Client: An arginine sits among tyrosines on the strands of my target, a Bet v I/Major latex protein domain-containing protein. What does a minibinder need at this site?

Target: MGVTCFSQEFTTSVAPSRMFKALILDSHNLIPKIVPQGIKSIEFVEGDGGGHFKYLKHRINALDIENLVYKYTLTEGDVIFDRVEKVVYEVKFETTGAGGCICKMTREYHAKGDVELRDEDIKQGKDKAMGLYKVVEEYLLANPNVYA

Starting binder: QSVPETLLIAILLYLLRQFGPSRPMRITFPGKARRVVERFLDRLRRRARSDDGDAEAAILAREAFIYLSSDDD

Folding the sequences together gives this model.
């Protein structure tokens, strides 16, 4: 049973709790405030928008506010990858020891059955979402009272 | 004044991973930003499995309950 892991880190002088609140707890409210010329609002709506059938599952394994960890699992749905049964995501926010934060992002790919995963089964690309982390950092540095 | 396309894409990809599979959402864009995001999302949904780095994102984009709106359209 094969497990293949990928990780990325983002390091900042912003405190871990502030980064966690900004990116994990309150991002849907924060993003329109910090990027108003790109996003006016993000609203969660009830229902599935008219009966479209969706079967991808997203299970929250942990939302640990004390330890600043968000962990979730993506299973089922239209074949995530032919040979992958689930992907486990974790984002953890740790102190640098000087008051800053190391944001550690990991992805674990779990192979189906006794299959061994190959590089071509798992596309190893840069996480393009990292640009948001930088913008959030800049905002929080400029606005020290936010999520203080 | 204008938001770089790369930042809009980063935000979209973040929201897809964070909320897309399990929380239907409406994202409202000012002005022309919706069109940029729609073009990117359409391309992402059509990507073949062999495309570099984004197969997972393509699946999320096809499965997510995301509604795109404009504030003046």
């Amino acid at each position: 049973m094969g497990v293949t892991c990928f990780s990325q880190e983002f390091t900042t002088s912003v405190a871990p709790s502030r980064m966690f609140k900004a990116l994990i707890l309150d991002s849907h409210n924060l993003i329109p405030k910090i990027v108003p010329q790109g996003i006016k609002s993000i609203e969660f709506v009830e229902g599935d928008g008219g009966g479209h059938f969706k079967y991808l599952k997203h299970r929250i394994n942990a939302l640990d506010i004390e330890n600043l960890v968000y962990k979730y699992t993506l299973t089922e749905g239209d074949v995530i990858f032919d040979r992958v049964e689930k992907v486990v995501y974790e984002v953890k926010f740790e102190t640098t020891g000087a008051g800053g934060c190391i944001c550690k992002m990991t992805r674990e790919y779990h192979a189906k059955g006794d299959v061994e995963l190959r590089d071509e089964d798992i596309k190893q690309g840069k996480d393009k979402a990292m640009g948001l982390y930088k913008v959030v950092e800049e905002y929080l540095l400029a606005n020290p009272n936010v999520y203080a | 004044q204008s938001v770089p396309e790369t930042l809009l894409i980063a935000i979209l990809l973040y929201l897809l991973r964070q909320f897309g599979p399990s929380r239907p959402m409406r994202i409202t864009f000012p002005g022309k930003a919706r069109r940029v995001v729609e073009r990117f999302l359409d391309r992402l949904r059509r990507r073949a499995r062999s495309d570099d780095g984004d197969a997972e994102a393509a699946i999320l984009a096809r499965e997510a309950f995301i509604y795109l709106s404009s504030d003046d359209d």

Consultant: That is target R107, which pairs with binder E56 and lies close to the like charge of binder R17. Elsewhere, the binder's first helix meets hydrophobic side chains, and its first strand runs alongside a target strand. Every structure and outcome here is computed, with no measurement behind it.

Client: Trial 1 makes Q18T, P21L, S22R and P30S. In helix 1, Q18 grazes the target, P21 contacts target L56, H58 and L74, and S22 hydrogen-bonds to H58. Loop residue P30 rests on target Q37 through K40.

Consultant: This scores above the start and becomes the working design. The pose shifts: T18, L21 and R22 settle among target Y70, Y72 and Y89, and S30 hydrogen-bonds to the backbone of target Q37 and G38. Replacing prolines frees backbone amides, which may help, but no substitution is isolated.

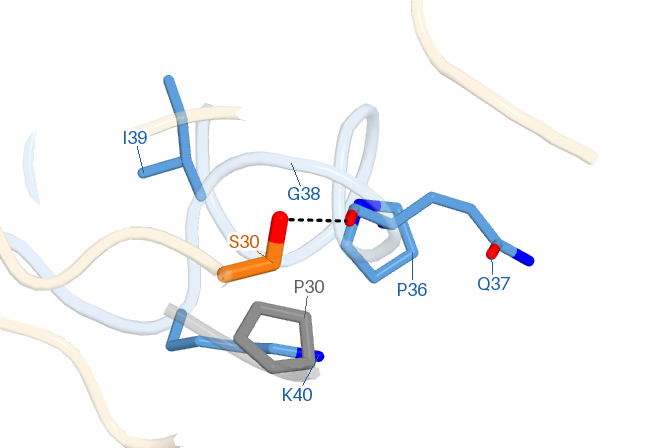
P30S beside target Q37 and G38, with the old side chain gray, the new one orange and target residues blue. Each close-up shows one of several predicted models, with close polar atoms joined by dashes; only those that persist from model to model count as bonds in the text.

Client: Trial 2 makes Y14P and R62E. Y14, in helix 1, hydrogen-bonds to target L23's backbone and contacts L132 and Y133; R62, in helix 3, skims target V79 and I80.

Consultant: It scores below the working design. P14 touches target A129 and L132 but loses the hydrogen bond, while E62 pairs with target K54. Trading an aromatic ring for a helix breaker probably outweighs that salt bridge.

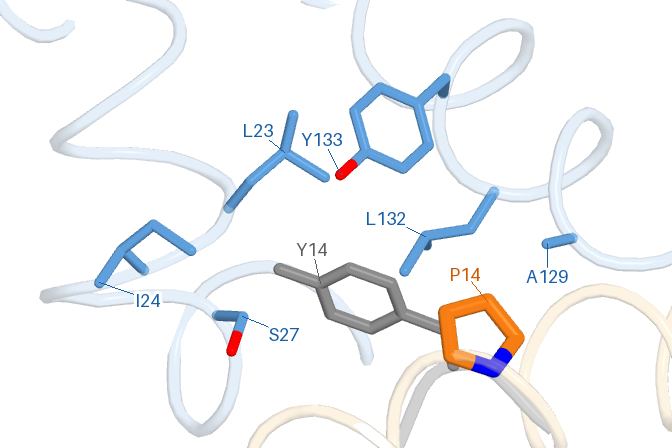
Y14P with target L23, L132 and Y133.

Client: What of trial 3, with Q1L, I11R, R23M and E56Y? Q1 brushes target Q37, I11 nestles among target I31, V35, I39 and L132, R23 meets target F44, and E56 bonds to target Y89, R107 and Y109.

Consultant: A much weaker binder is expected, and it cannot be placed reliably. Burying a charge at position 11 and removing the acid at 56 are both plausible causes.

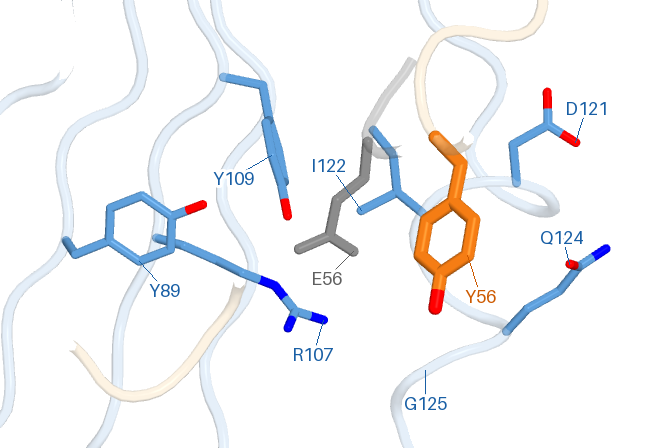
E56Y with target Y89, R107 and Y109.

Client: Trial 4 pairs V3H with F65D. V3, in the opening loop, contacts target V35, Q37 and G38; F65, in strand 2, lies against target K54 and Y55.

Consultant: The pair scores below the working design. Neither new residue holds a steady contact, so lost hydrophobic packing may be responsible.

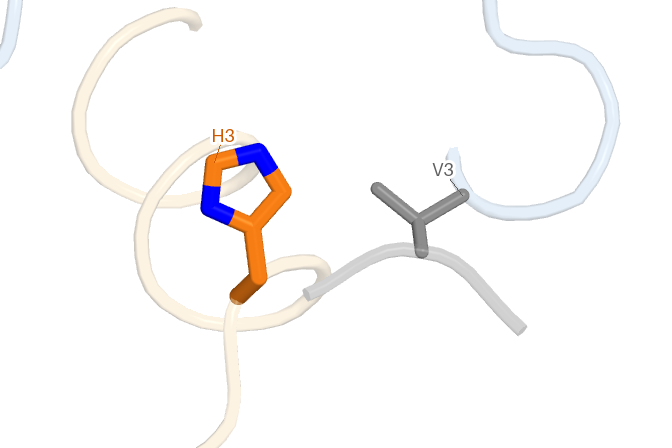
V3H, with the old binder laid onto the new pose.

Client: Trial 5 makes R17Y and P24L. R17, in helix 1, contacts target Y89 and R107 and pairs with D127; loop residue P24 makes a backbone hydrogen bond with target V45.

Consultant: It scores about level, so neither is kept. Y17 still lies against target Y89 and R107, and L24 retains the backbone bond. Preserving those contacts may explain the tolerance.

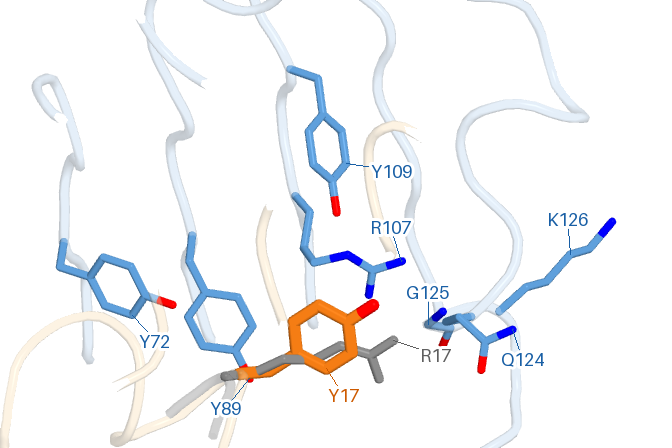
R17Y with target Y72, Y89 and R107.

Client: And trial 6, R26I with E63V? R26, in strand 1, bonds backbone to backbone with target E43 and touches V45; E63, in helix 3, has a backbone hydrogen bond to target R59.

Consultant: Predicted binding is essentially unchanged, and the working design stays. I26 keeps both contacts, as expected where pairing runs through the backbone. V63 only grazes target V79 and F81.

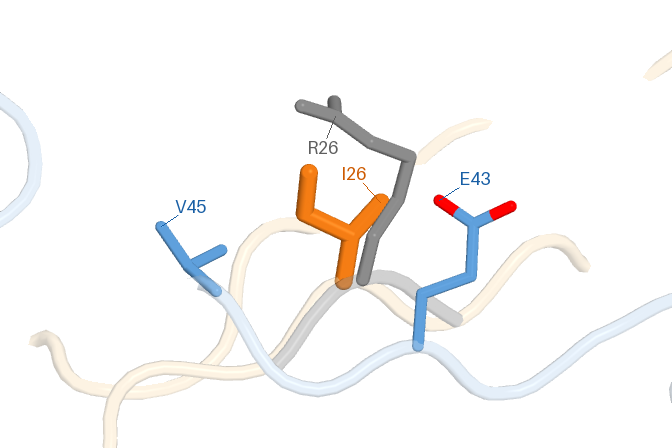
R26I with target E43 and V45.

Client: Trial 7 makes F29L and F65Q, both in strands. F29 rests on target I39, and F65 on target K54 and Y55.

Consultant: This is expected to be a stronger binder, and both join the working design. L29 still meets target I39, while Q65 just brushes K54. Binder T18 gains a hydrogen bond to target Y89, and binder L8 reaches I39. The smaller leucine may let helix 1 settle better, though either substitution could be responsible.

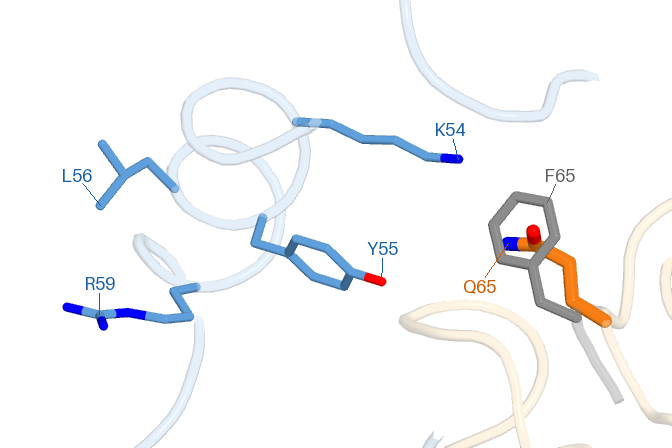
F65Q with target K54 and Y55.

Client: Trial 8 combines T18Q, F19W, G53Y and D71Y. T18 bonds to target Y70 and Y89, and F19 spans target I24 and F44. In loops, G53 skims target R83 and D71 touches target K40.

Consultant: It scores far below the working design. Q18 loses both hydrogen bonds, W19 keeps only I24, Y53 meets R83, and Y71 has no steady partner. The larger residues at 18 and 19 may fit poorly.

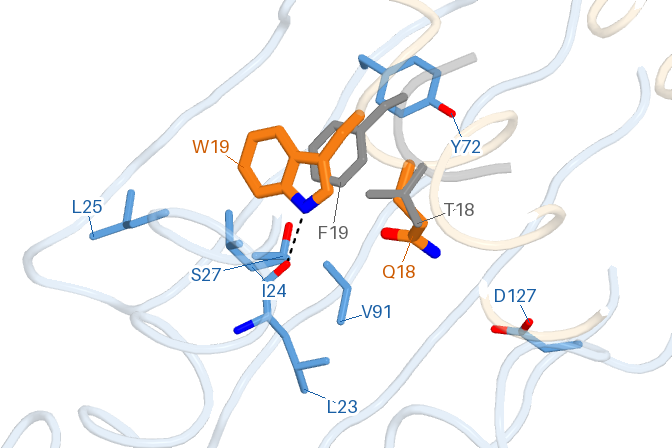
F19W and T18Q with target I24, Y72 and V91.

Client: Trial 9 makes V3A and R47K. V3 contacts target V35 and Q37; R47, in helix 2, hardly reaches target Q124.

Consultant: Expect a weaker binder. A3 loses its hold, whereas K47 behaves much like the arginine. Together with trial 4, this suggests that valine's packing matters.

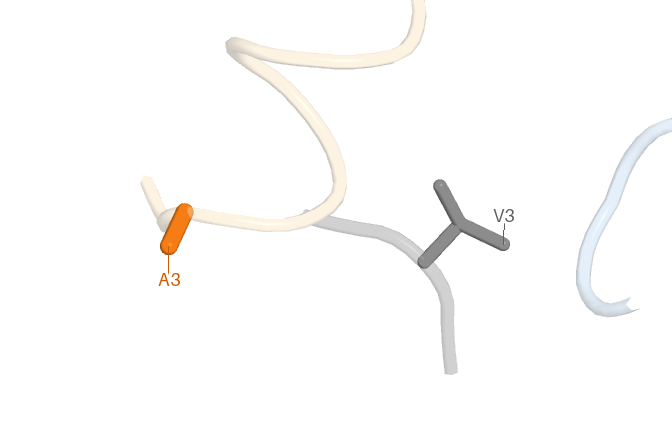
V3A, with the old binder laid onto the new pose.

Client: How about trial 10, A10G and R17G? A10 lightly touches target K128, G131 and L132; R17 leans on target R107 and has a backbone bond to Y72.

Consultant: That scores below the working design. G10 remains marginal, and G17 keeps only the backbone bond. Two glycines probably loosen the helix, besides removing packing.

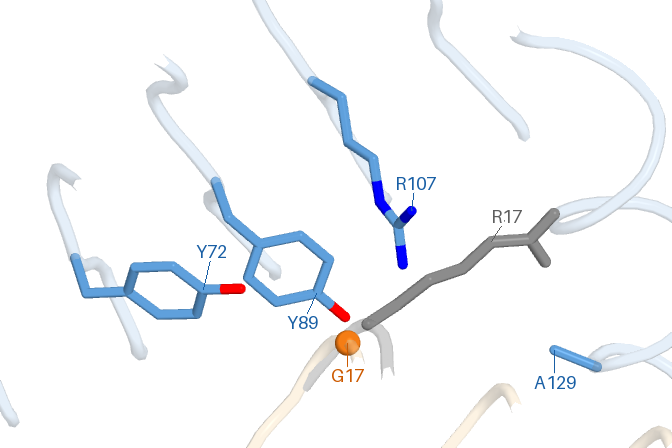
R17G with target Y72, Y89 and R107.

Client: Trial 11 makes D54S and A55P where helix 3 begins. D54 grazes target D121 and Q124, and A55 grazes target V84.

Consultant: The prediction is a much weaker binder. S54 bonds to target D121's backbone and P55 contacts V84, gains that do not explain the drop. However, binder I59 loses target V84 and Y109, so helix 3 may sit less well.

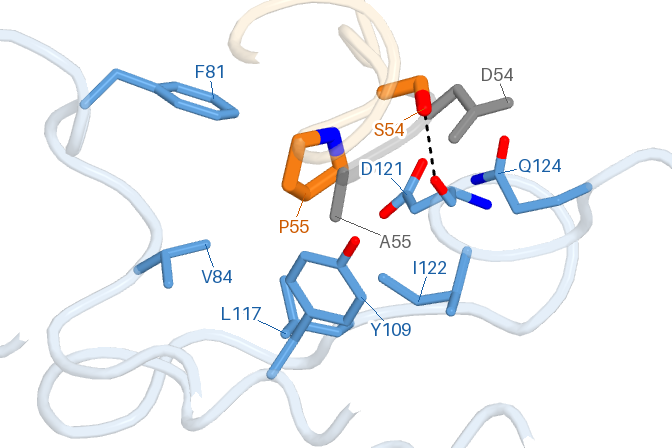
A55P and D54S with target V84, Y109 and D121.

Client: Trial 12 has Q1P, Y14I, R23Q and R47K. Q1 and R47 make only glancing contacts, R23 meets target F44, and Y14 engages target L23, L132 and Y133.

Consultant: It scores far below the working design. The pose shifts, and I14 keeps target L132 and Y133 but loses L23 and its hydrogen bond. The other three retain their contacts, making the missing tyrosine the likeliest cause, consistent with trial 2.

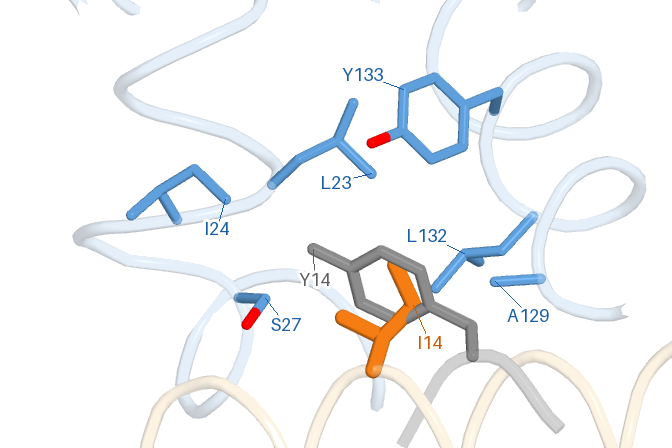
Y14I with target L23, L132 and Y133.

Client: Trial 13 pairs R17G with D51G. R17 lies against target R107, while loop residue D51 has no steady partner.

Consultant: This is expected to bind more weakly. G51 adds a backbone bond to target R118, but G17 loses R107. Both trials containing R17G fall short, which suggests glycine is a poor fit in this helix position.

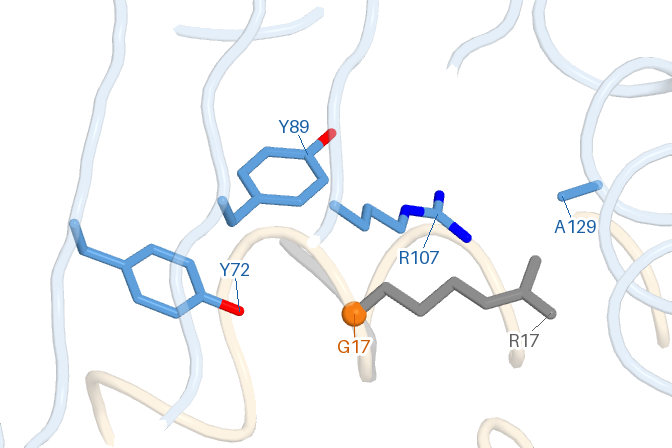
R17G beside target Y72, R107 and A129.

Client: Trial 14 makes I59T and E63R in helix 3. I59 sits among target F81, V84 and Y109; E63 touches target V79.

Consultant: It scores below the working design. T59 trades those partners for target I80, hydrogen-bonding to its backbone, and R63 meets target D78. That largely hydrophobic patch probably prefers isoleucine to a smaller, polar residue.

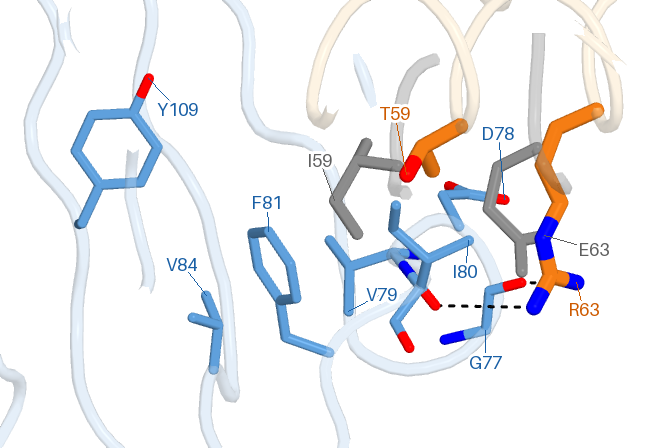
I59T and E63R with target D78, I80, F81 and V84.

Client: What happens in trial 15, with F19N, M25A, L29R and S30Q? F19 and strand residue M25 share target F44, L29 covers target I39, and S30 has a backbone bond with target G38.

Consultant: It scores far below the working design, with no dependable pose from which to read contacts. Removing three hydrophobic side chains together probably undermines packing along the target strand.

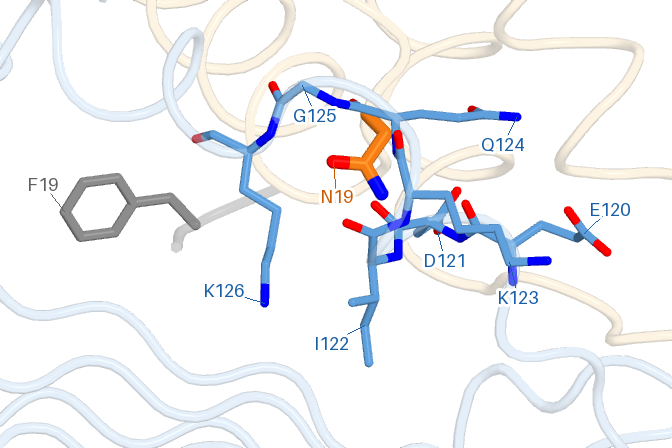
F19N, with the variant laid onto the earlier design's pose, near target D121, I122 and Q124.

Client: Trial 16 makes L15R, R22A, I27V and D52K. L15 in helix 1 and I27 in strand 1 share target I42, R22 contacts target Y72, and loop residue D52 pairs with target R118.

Consultant: A far weaker binder is predicted. R15 has no steady contact, A22 meets target I60, V27 touches I39 and I42, and K52 exchanges the salt bridge for a backbone bond to target R83. Charging a hydrophobic position and reversing the loop's charge could both hurt.

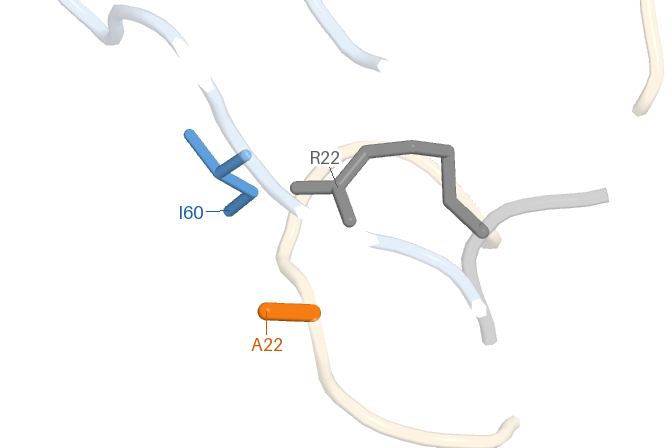
R22A near target I60, with the old binder laid onto the new pose.

Client: Trial 17 makes R17E and F19M. R17 sits by the positive charge of target R107, and F19 spans target I24 and F44.

Consultant: The result scores below the working design. E17 does form a salt bridge with R107, but M19 loses I24, and binder T18 loses its hydrogen bond to target Y89. Those losses may outweigh the charge match, whose separate effect is unknown.

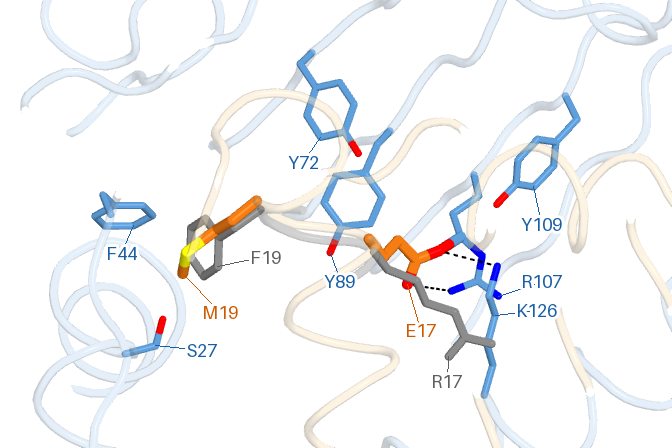
R17E and F19M with target F44, Y89 and R107.

Client: Trial 18 makes A10V and R22Y in helix 1. A10 skims target K128, G131 and L132; R22 rests on target Y72.

Consultant: It is expected to be a weaker binder. The pose shifts, with V10 against target G131 and L132, and Y22 engaging target R59, N61, Y70 and Y72. These added contacts do not explain the decline.

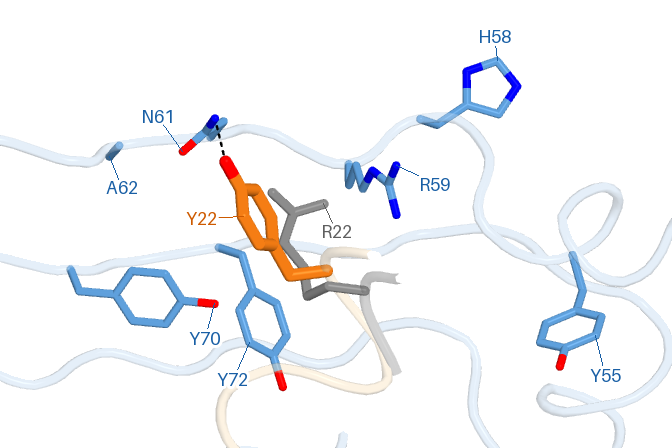
R22Y with target R59, N61, Y70 and Y72.

Client: Trial 19 combines R23K, R26Q, G53R and E56Q. R23 contacts target F44, R26 meets target E43 and V45, G53 brushes target R83, and E56 bonds to target R107 and Y109.

Consultant: This scores far below the working design. In a shifted pose, K23 keeps F44 and Q26 keeps its backbone bond, but Q56 loses its partners and R53 brings positive charge near target R107. Replacing attraction with repulsion there is the likely cost.

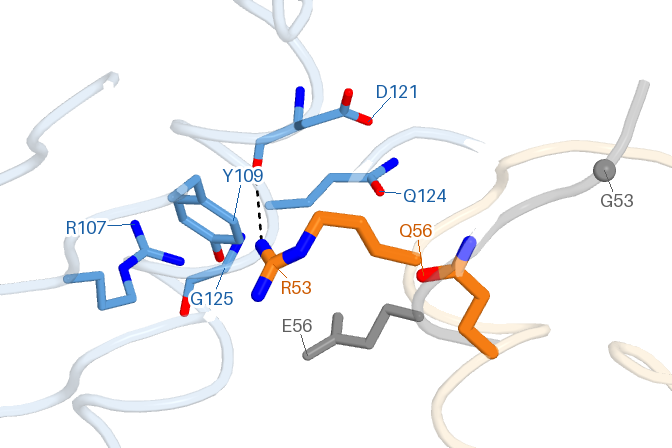
G53R and E56Q near target R107, Y109 and D121, with the old binder laid onto the new pose.

Client: Which design is best overall?

Consultant: The working design from trial 7, carrying Q18T, P21L, S22R, F29L, P30S and F65Q. It scores far above the start, and its interface is predicted with confidence.

Final binder: QSVPETLLIAILLYLLRTFGLRRPMRITLSGKARRVVERFLDRLRRRARSDDGDAEAAILAREAQIYLSSDDD

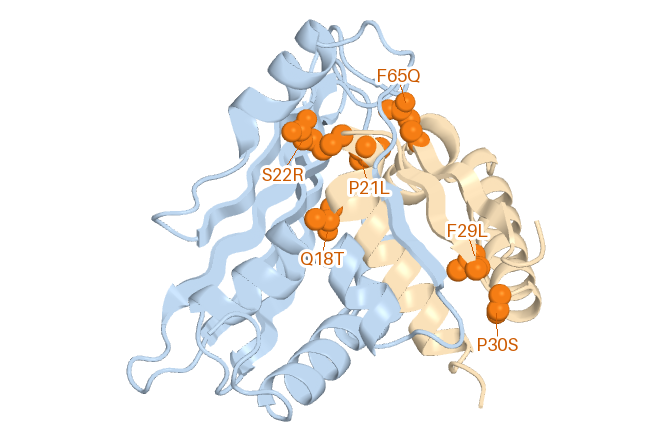
The final complex, with the target pale blue, the binder pale orange and side chains that differ from the start as orange spheres.

Client: So what does this target want from a binder?

Consultant: The substitutions came in groups, so preferences at single positions are inferences. The predictions favor hydrophobic binder residues V3, I11 and L15 against the surface formed by target V35, I39 and I42. Helix 1 also does best with tyrosine at 14 reaching target L23's backbone, a compact hydrogen-bonding threonine at 18 by target Y70 and Y89, and phenylalanine at 19 spanning target I24 and F44. Position 17 accepts arginine or tyrosine.

Binder strand 1 pairs with the target through its backbone, tolerating change at 26, while M25, I27 and L29 supply hydrophobic packing. On the other side, the predictions favor acids at binder 56 and 52 for target R107 and R118, and isoleucine at 59 for target F81, V84 and Y109.

They disfavor glycine or proline substitutions in the contacting helices, charges at hydrophobic positions, and extra positive charge near target R107. A new salt bridge or contact is not expected to help when it comes at the cost of these anchors.